Student: What surface of the target does this binder cover?

Tutor: The target is a mammalian cytochrome b5 heme-binding domain-containing protein. The binder, a nanobody, covers a patch of loops and helices where aromatic and aliphatic side chains lie among charged ones. All structures and binding effects here are model predictions, not experimental results.

Student: The target sequence is: MLHMGRAVELILDQEEDQPIYMAVKGVVFDVTSGKEFYGRGAPYNALTGKDSTRGVAKMSLDPADLTHDTTGLTAEELESLDDVFTKVYKAKYPIVGYTARRILNEDGSPNLDFKPEDQPHFDIKDEF

The starting nanobody is: QWQLVESGGGLVQAGGSLRLSCTASGFTISRLLLGWYRQTAGNEREWVAFINSGGSTIYADSVEGRFTISRDNAKNTVYLQMNSLKPEDTAVYYCAAHRFLGGVDDEDSYWGQGTPVTVSS

A model of the two together, with the target as the first chain:
């Protein structure tokens, strides 16, 4: 069985030449090609370096919404999240990994319910 | 078949106020993320303010406390109230309606044609 994922530590990108990462639904995307919007001083910069699932779902850059937590989201917000995840992130940015919360249980053991995302456009495999 | 049309720009003295309006036709703004942007000659267009469908707002640091974005879904219109204007606020102001927060393409957004604002010292 091929291992199709890896945990990626997210950090705030403060260097101009470093890749820009962000996570949505526990999937870490390389958004460097969108640095006009995600780079330092750009409008979506607050979403980077973390799992910003809630902010994407709510169309919010409020600091309280810059989190993975989807508790209390409406059905409309969850539908919007799925749309943007598919039509923006999976469609336009390569997956570089997954957050620890998505790939591991709290005790550090593998999450047996983990399922990798499919991106045929990029066709990047992590083979060992 | 769709339009976003800005109005309310013009010449104003420093310290003055202007209210920009942007009305959509051919589509409904009620579920969209609305924004104002501005562009000065020789520079890239910069964001000014966003307002989401629930009414939550964010502002660029340079305008926070002076500018207020608001929306009136019944009139299909977004507004920018600009107070305490400074010469550095001189720009062409554009409104936009975005289908997604993370969208970066013109295909995910409706853009207005712009309204010039000049703030004299």
């Amino acid at each position: 069985m091929l291992h199709m994922g890896r945990a990626v530590e997210l950090i705030l990108d403060q260097e101009e030449d470093q890749p820009i990462y962000m996570a949505v639904k526990g999937v870490v995307f390389d958004v460097t090609s969108g640095k006009e919007f995600y780079g330092r001083g750009a409008p979506y910069n607050a979403l980077t370096g973390k799992d910003s699932t809630r902010g994407v779902a709510k169309m919010s850059l409020d600091p309280a919404d810059l989190t993975h937590d989807t508790t209390g989201l409406t059905a409309e917000e969850l539908e919007s999240l799925d749309d943007v995840f598919t039509k923006v992130y999976k469609a336009k940015y390569p997956i570089v990994g997954y957050t620890a919360r998505r790939i591991l249980n709290e005790d550090g053991s593998p999450n047996l319910d983990f399922k990798p995302e499919d991106q045929p456009h990029f066709d990047i495999k992590d083979e060992f | 078949q769709w339009q976003l049309v800005e109005s309310g720009g013009g010449l104003v003295q420093a310290g003055g106020s202007l209210r920009l309006s942007c009305t959509a036709s051919g589509f409904t703004i009620s579920r969209l993320l609305l924004g104002w942007y501005r562009q000065t000659a020789g520079n890239e267009r910069e964001w000014v303010a966003f307002i989401n469908s629930g009414g939550s707002t964010i502002y660029a640091d340079s305008v926070e406390g002076r500018f207020t974005i608001s929306r009136d879904n019944a009139k299909n219109t977004v507004y920018l109230q600009m107070n305490s204007l400074k010469p550095e606020d001189t720009a062409v102001y554009y409104c936009a309606a975005h289908r997604f927060l993370g969208g970066v393409d013109d295909e995910d957004s409706y853009w207005g044609q712009g309204t010039p604002v000049t703030v004299s010292s």

Numbering sequentially along each chain, with no antibody scheme, where do they meet?

Tutor: In the binder's CDR3, F100, L101 and V104 make nonpolar contacts, while D105 and D108 pair with target K92. CDR2 rests against target P43, Y44 and L61, and R31 in CDR1 forms a salt bridge with target E76.

Student: How does the first step go, with F50→W, N52→L, G102→L and V104→W?

Tutor: It ranks worse than the start. Originally, binder F50 lies against target P43 and Y44, the G102 backbone hydrogen-bonds to target Y38, and V104 meets target F37. The variant cannot be placed reliably. Added bulk may crowd the interface, but no single change can be blamed.

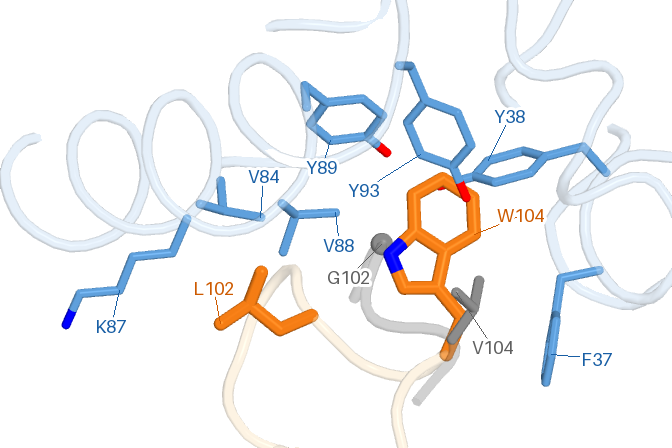
G102→L and V104→W are laid onto the earlier pose near target F37, Y38 and V88, with old side chains gray, new ones orange and target residues blue. Each close-up shows one of several predicted models, with close polar atoms joined by dashes; the description keeps to bonds found in a majority of the models.

Student: What about D108→S in CDR3?

Tutor: The modelled interaction gets weaker. The aspartate forms a salt bridge with target K92, but the serine variant has no dependable pose, so it is unclear whether losing the charge is the cause.

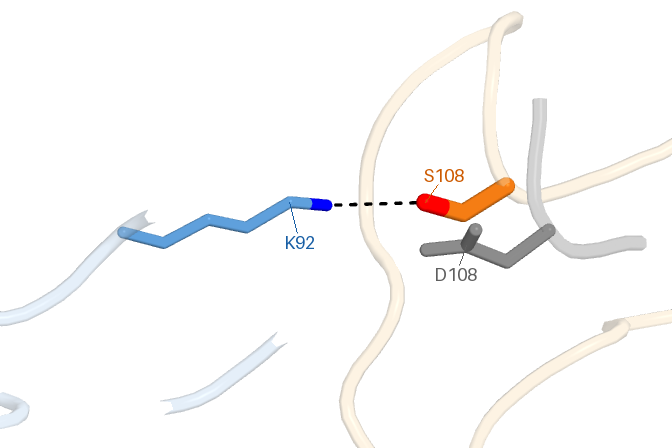
D108→S is shown beside target K92.

Student: And L33→V, G102→Y, G103→F and V104→W together?

Tutor: They rank far worse. In the start, binder L33 touches target M59, and G103 just grazes target Y44 and V88. The new arrangement is uncertain, though aromatic rings replacing consecutive glycines could plausibly distort CDR3.

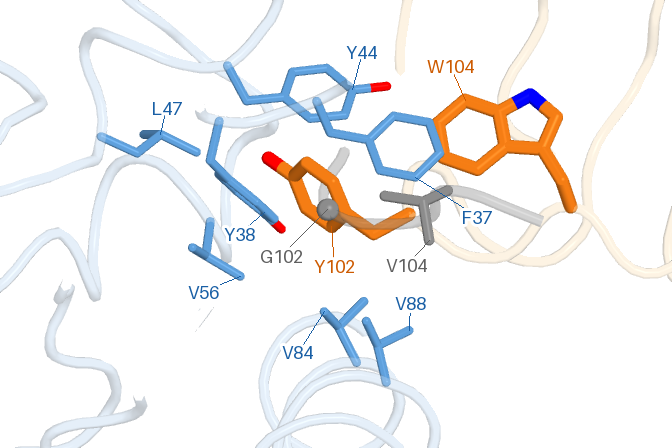
G102→Y and V104→W appear with target F37, Y38 and Y44.

Student: What does G102→I do alone?

Tutor: It is predicted to be very harmful, so the start remains the best design so far. No convincing pose emerges. Glycine needs little room and allows unusual backbone angles, and either property may be what lets it hydrogen-bond to target Y38.

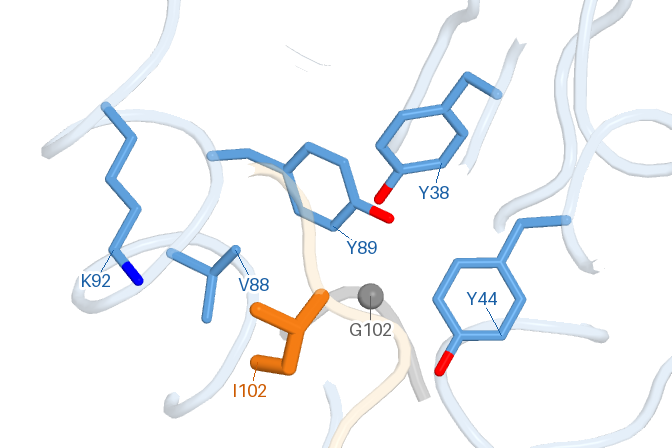
G102→I is shown among target Y38, Y44 and V88.

Student: How do S53→A and F100→Y fare?

Tutor: The pair ranks better and is carried forward. Binder position 53, in CDR2, has no stable contact either way. Y100 keeps the phenylalanine's packing against target D83, V84 and V88, though not K87. A ring with a hydroxyl may suit this partly polar helix, but the two effects are not separated.

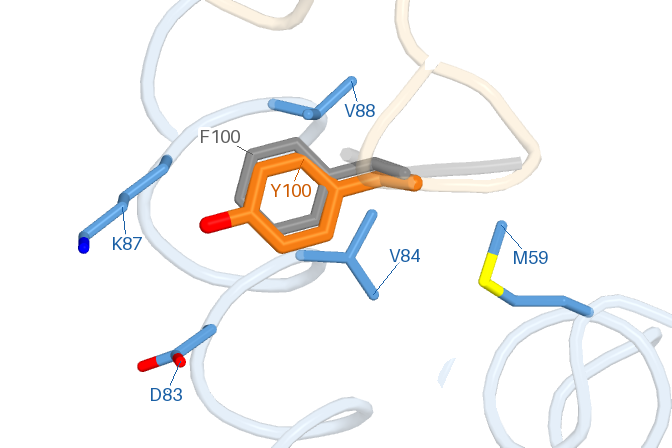
F100→Y is shown with target D83, V84, K87 and V88.

Student: What comes of G54→A, S56→T, R99→K and G103→S?

Tutor: The modelled interaction gets stronger, and all four are kept. Binder S103 makes a backbone hydrogen bond to target Y44, sits against V88 and hydrogen-bonds to K92, where glycine hardly made contact. In CDR2, T56 gains a hydrogen bond to target D62. Binder A54 and K99 only brush the target. The new hydrogen bonds are a likely explanation, although no change is isolated.

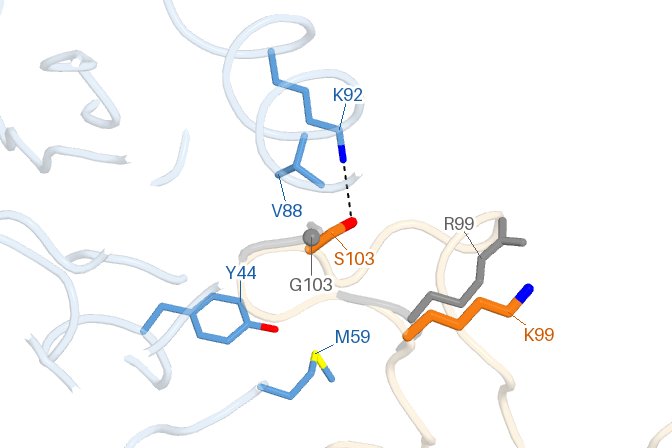
G103→S and R99→K appear with target Y44, M59, V88 and K92.

Student: What about L33→G, T56→N, Y100→M and L101→F?

Tutor: This step ranks far worse. Binder position 33 loses its packing with target Y44, and the hydrogen bonds from T56 to target D62 and from Y100 to target D83 disappear. F101 reaches target V84 but gives up Y44 and L61, while binder S103 loses its backbone bond to Y44. The damage may be shared among these losses.

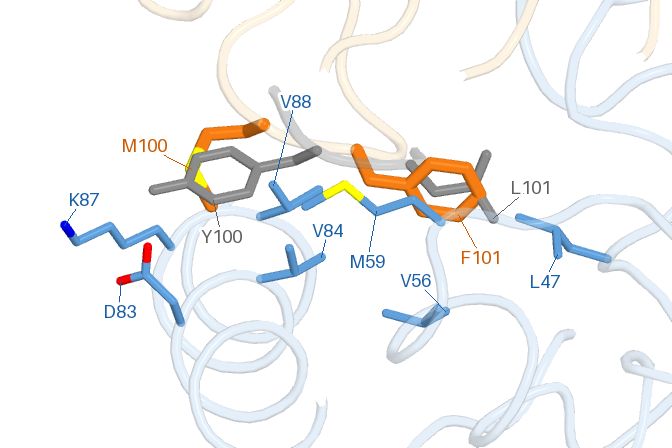
L101→F and Y100→M are shown with target L47, M59, V84 and V88.

Student: And L32→I in CDR1?

Tutor: It is predicted to be harmful. Leucine only skims target M59, and isoleucine has no lasting contact, so the contacts explain little here.

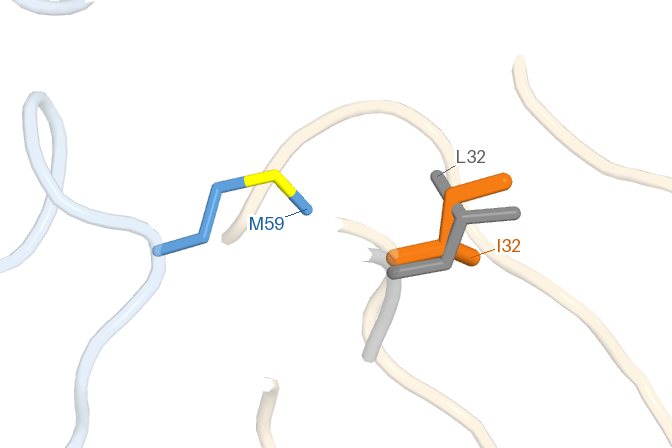
L32→I is shown near target M59.

Student: What happens with L101→V?

Tutor: The modelled interaction weakens. Leucine nestles among target Y44, L47, V56, M59 and L61, whereas valine retains only Y44. Valine is also hydrophobic, but probably too short to fill this pocket.

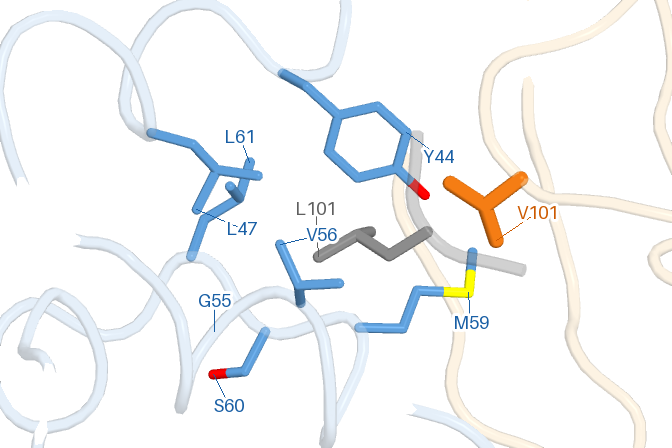
L101→V appears among target Y44, L47, V56, M59 and L61.

Student: How does N52→T in CDR2 compare?

Tutor: It ranks better and becomes the best design so far. Asparagine only grazes the target loop from M59 to D62, while threonine settles against L61, perhaps helped by its methyl group. The gain comes even though binder D108 loses its salt bridge to target K92.

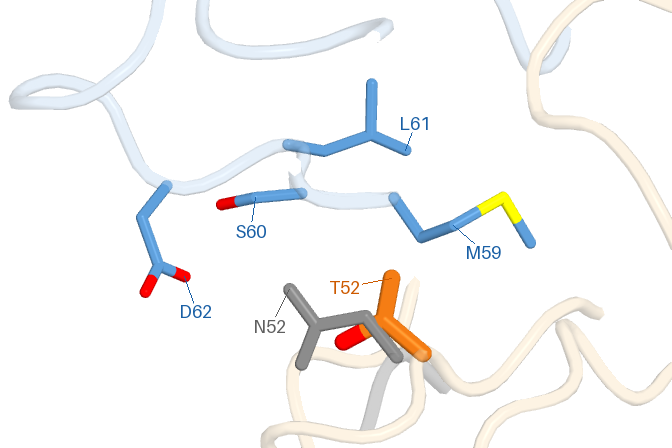
N52→T is shown beside target M59, S60, L61 and D62.

Student: And T52→A from there?

Tutor: That is predicted to be harmless, ranking about the same, and T52 stays. Alanine still touches target L61. Binder T56 also gains contact with L61, and binder Y37 and F50 with target F37, without net benefit. The hydroxyl at position 52 seems dispensable.

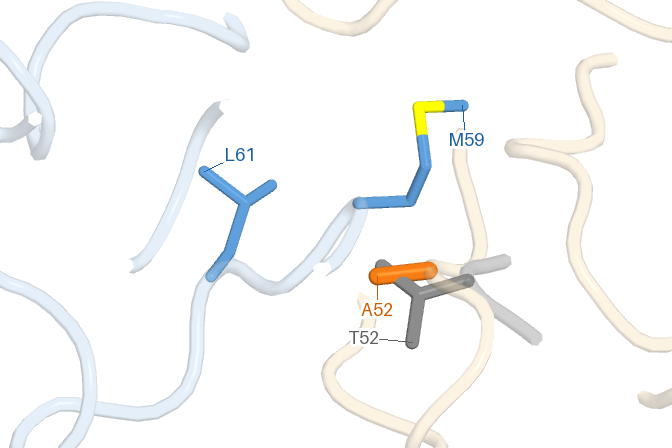
T52→A is shown with target M59 and L61.

Student: What about T52→I?

Tutor: The modelled interaction gets much weaker. Isoleucine contacts target S60 and L61, but binder L101 loses both, and T56 loses its bond to target D62. A hydrogen bond gained between binder S103 and target K92 does not compensate. Since alanine and threonine both fit, the larger residue probably displaces its neighbours.

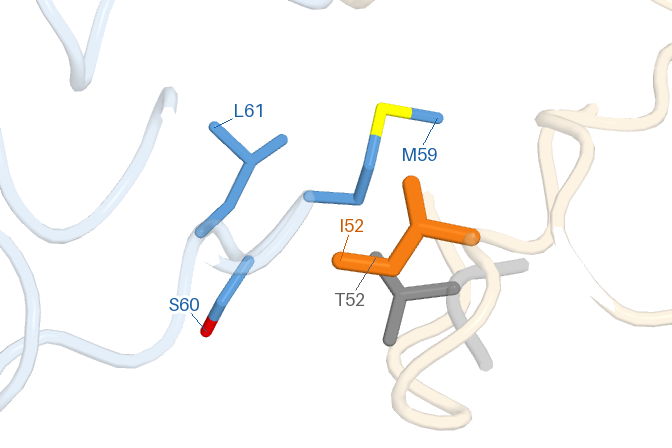
T52→I appears with target M59, S60 and L61.

Student: What does V104→F do in CDR3?

Tutor: It ranks far worse. Phenylalanine keeps valine's contact with target F37 and adds Y44, but binder F50 comes off Y44 and L101 comes off target S60. The ring may compete with existing packing, at a cost that outweighs separating binder E44 from the like-charged target E36.

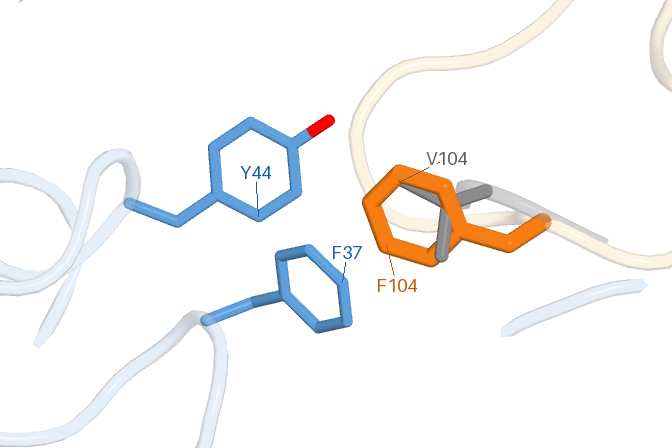
V104→F is shown with target F37 and Y44.

Student: How about I58→V, H98→Y, L101→S and G102→I?

Tutor: Together they are predicted to be very harmful. Beforehand, binder I58 rests on target P43 and L61, H98 skims target M59, and L101 fills its pocket. Afterwards there is no trustworthy pose. G102→I was already damaging alone, and a small polar serine seems a poor substitute for L101.

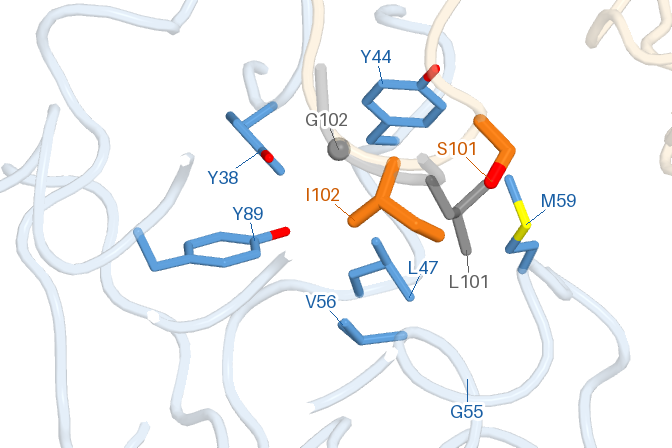
L101→S and G102→I appear with target Y38, Y44, L47 and M59.

Student: What is the result of D108→Y?

Tutor: The change is predicted to be helpful and is kept. By now the aspartate only brushes target V88. Tyrosine lies against target K87, and binder V104 gains contact with target Y44. A ring can pack along lysine's hydrocarbon stretch, which may explain why it helps where serine, in an earlier design, did not.

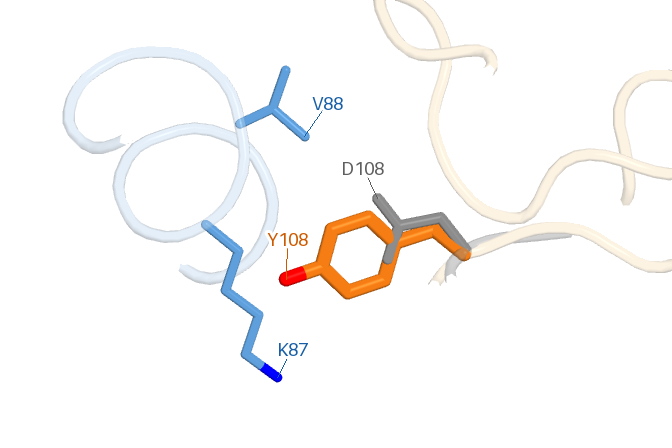
D108→Y is shown beside target K87 and V88.

Student: And R31→H, Y100→E, G102→F and D105→S?

Tutor: That combination ranks far worse. It removes the binder side chains that pair with target E76 and K92, replaces the glycine at target Y38, and puts an acid where Y100 meets the acidic target D83. Any of these could hurt, and the variant's placement is too uncertain to tell.

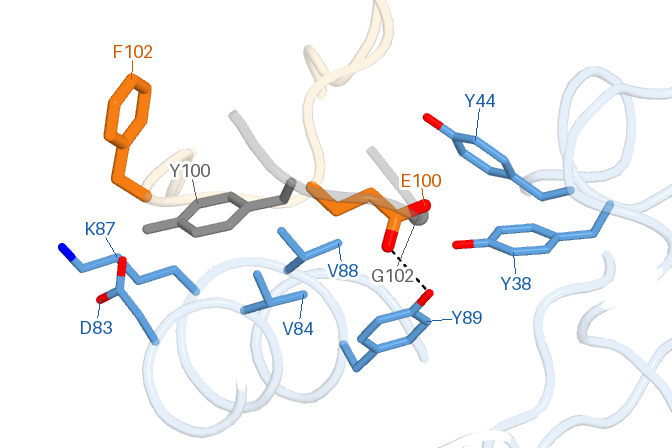
Y100→E and G102→F appear with target Y38, D83, V84 and V88.

Student: What about L33→N, A54→G, S103→A and D106→E?

Tutor: The modelled interaction becomes much weaker. Binder position 33 trades target Y44 for M59. A103 keeps the backbone bond to target Y44 and the packing with V88, while binder positions 54 and 106 have no stable contact before or after. Losing leucine's packing may matter, but the contacts do not account for so large a drop.

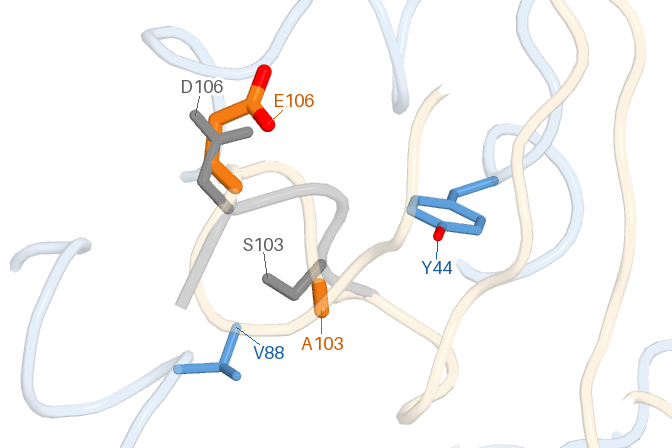
S103→A and D106→E are shown with target Y44 and V88.

Student: Which design is best overall?

Tutor: The one carrying N52→T, S53→A, G54→A, S56→T, R99→K, F100→Y, G103→S and D108→Y. It ranks far better than the start, and its interface is predicted with confidence.

Its sequence is: QWQLVESGGGLVQAGGSLRLSCTASGFTISRLLLGWYRQTAGNEREWVAFITAAGTTIYADSVEGRFTISRDNAKNTVYLQMNSLKPEDTAVYYCAAHKYLGSVDDEYSYWGQGTPVTVSS

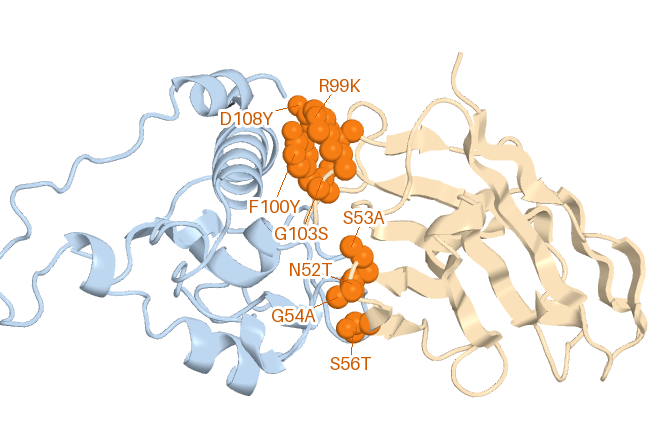
The final complex shows the target in pale blue and the binder in pale orange, with side chains that differ from the start as orange spheres.

Student: So what does this target want from a binder?

Tutor: The predictions favor a closely fitted CDR3. Leucine at 101 fills the pocket lined by target Y44, L47, M59 and L61. Glycine at 102 and serine at 103 offer backbone hydrogen bonds to target Y38 and Y44, and a compact valine at 104 meets target F37. Tyrosines at 100 and 108 cover the target helix from D83 to V88.

Around that core, they favor a small residue at binder 52, threonine or alanine, against target L61. The best design also keeps binder L33, W47 and F50 as nonpolar cover for the target loop from A42 to Y44, with T56 hydrogen-bonded to target D62, and R31 and D105 paired with target E76 and K92.

The predictions argue against bulk at binder positions 52, 102 and 104, a shorter side chain at 101, and isoleucine at 32. On this surface, a larger side chain seems to help when it adds packing without displacing its neighbours.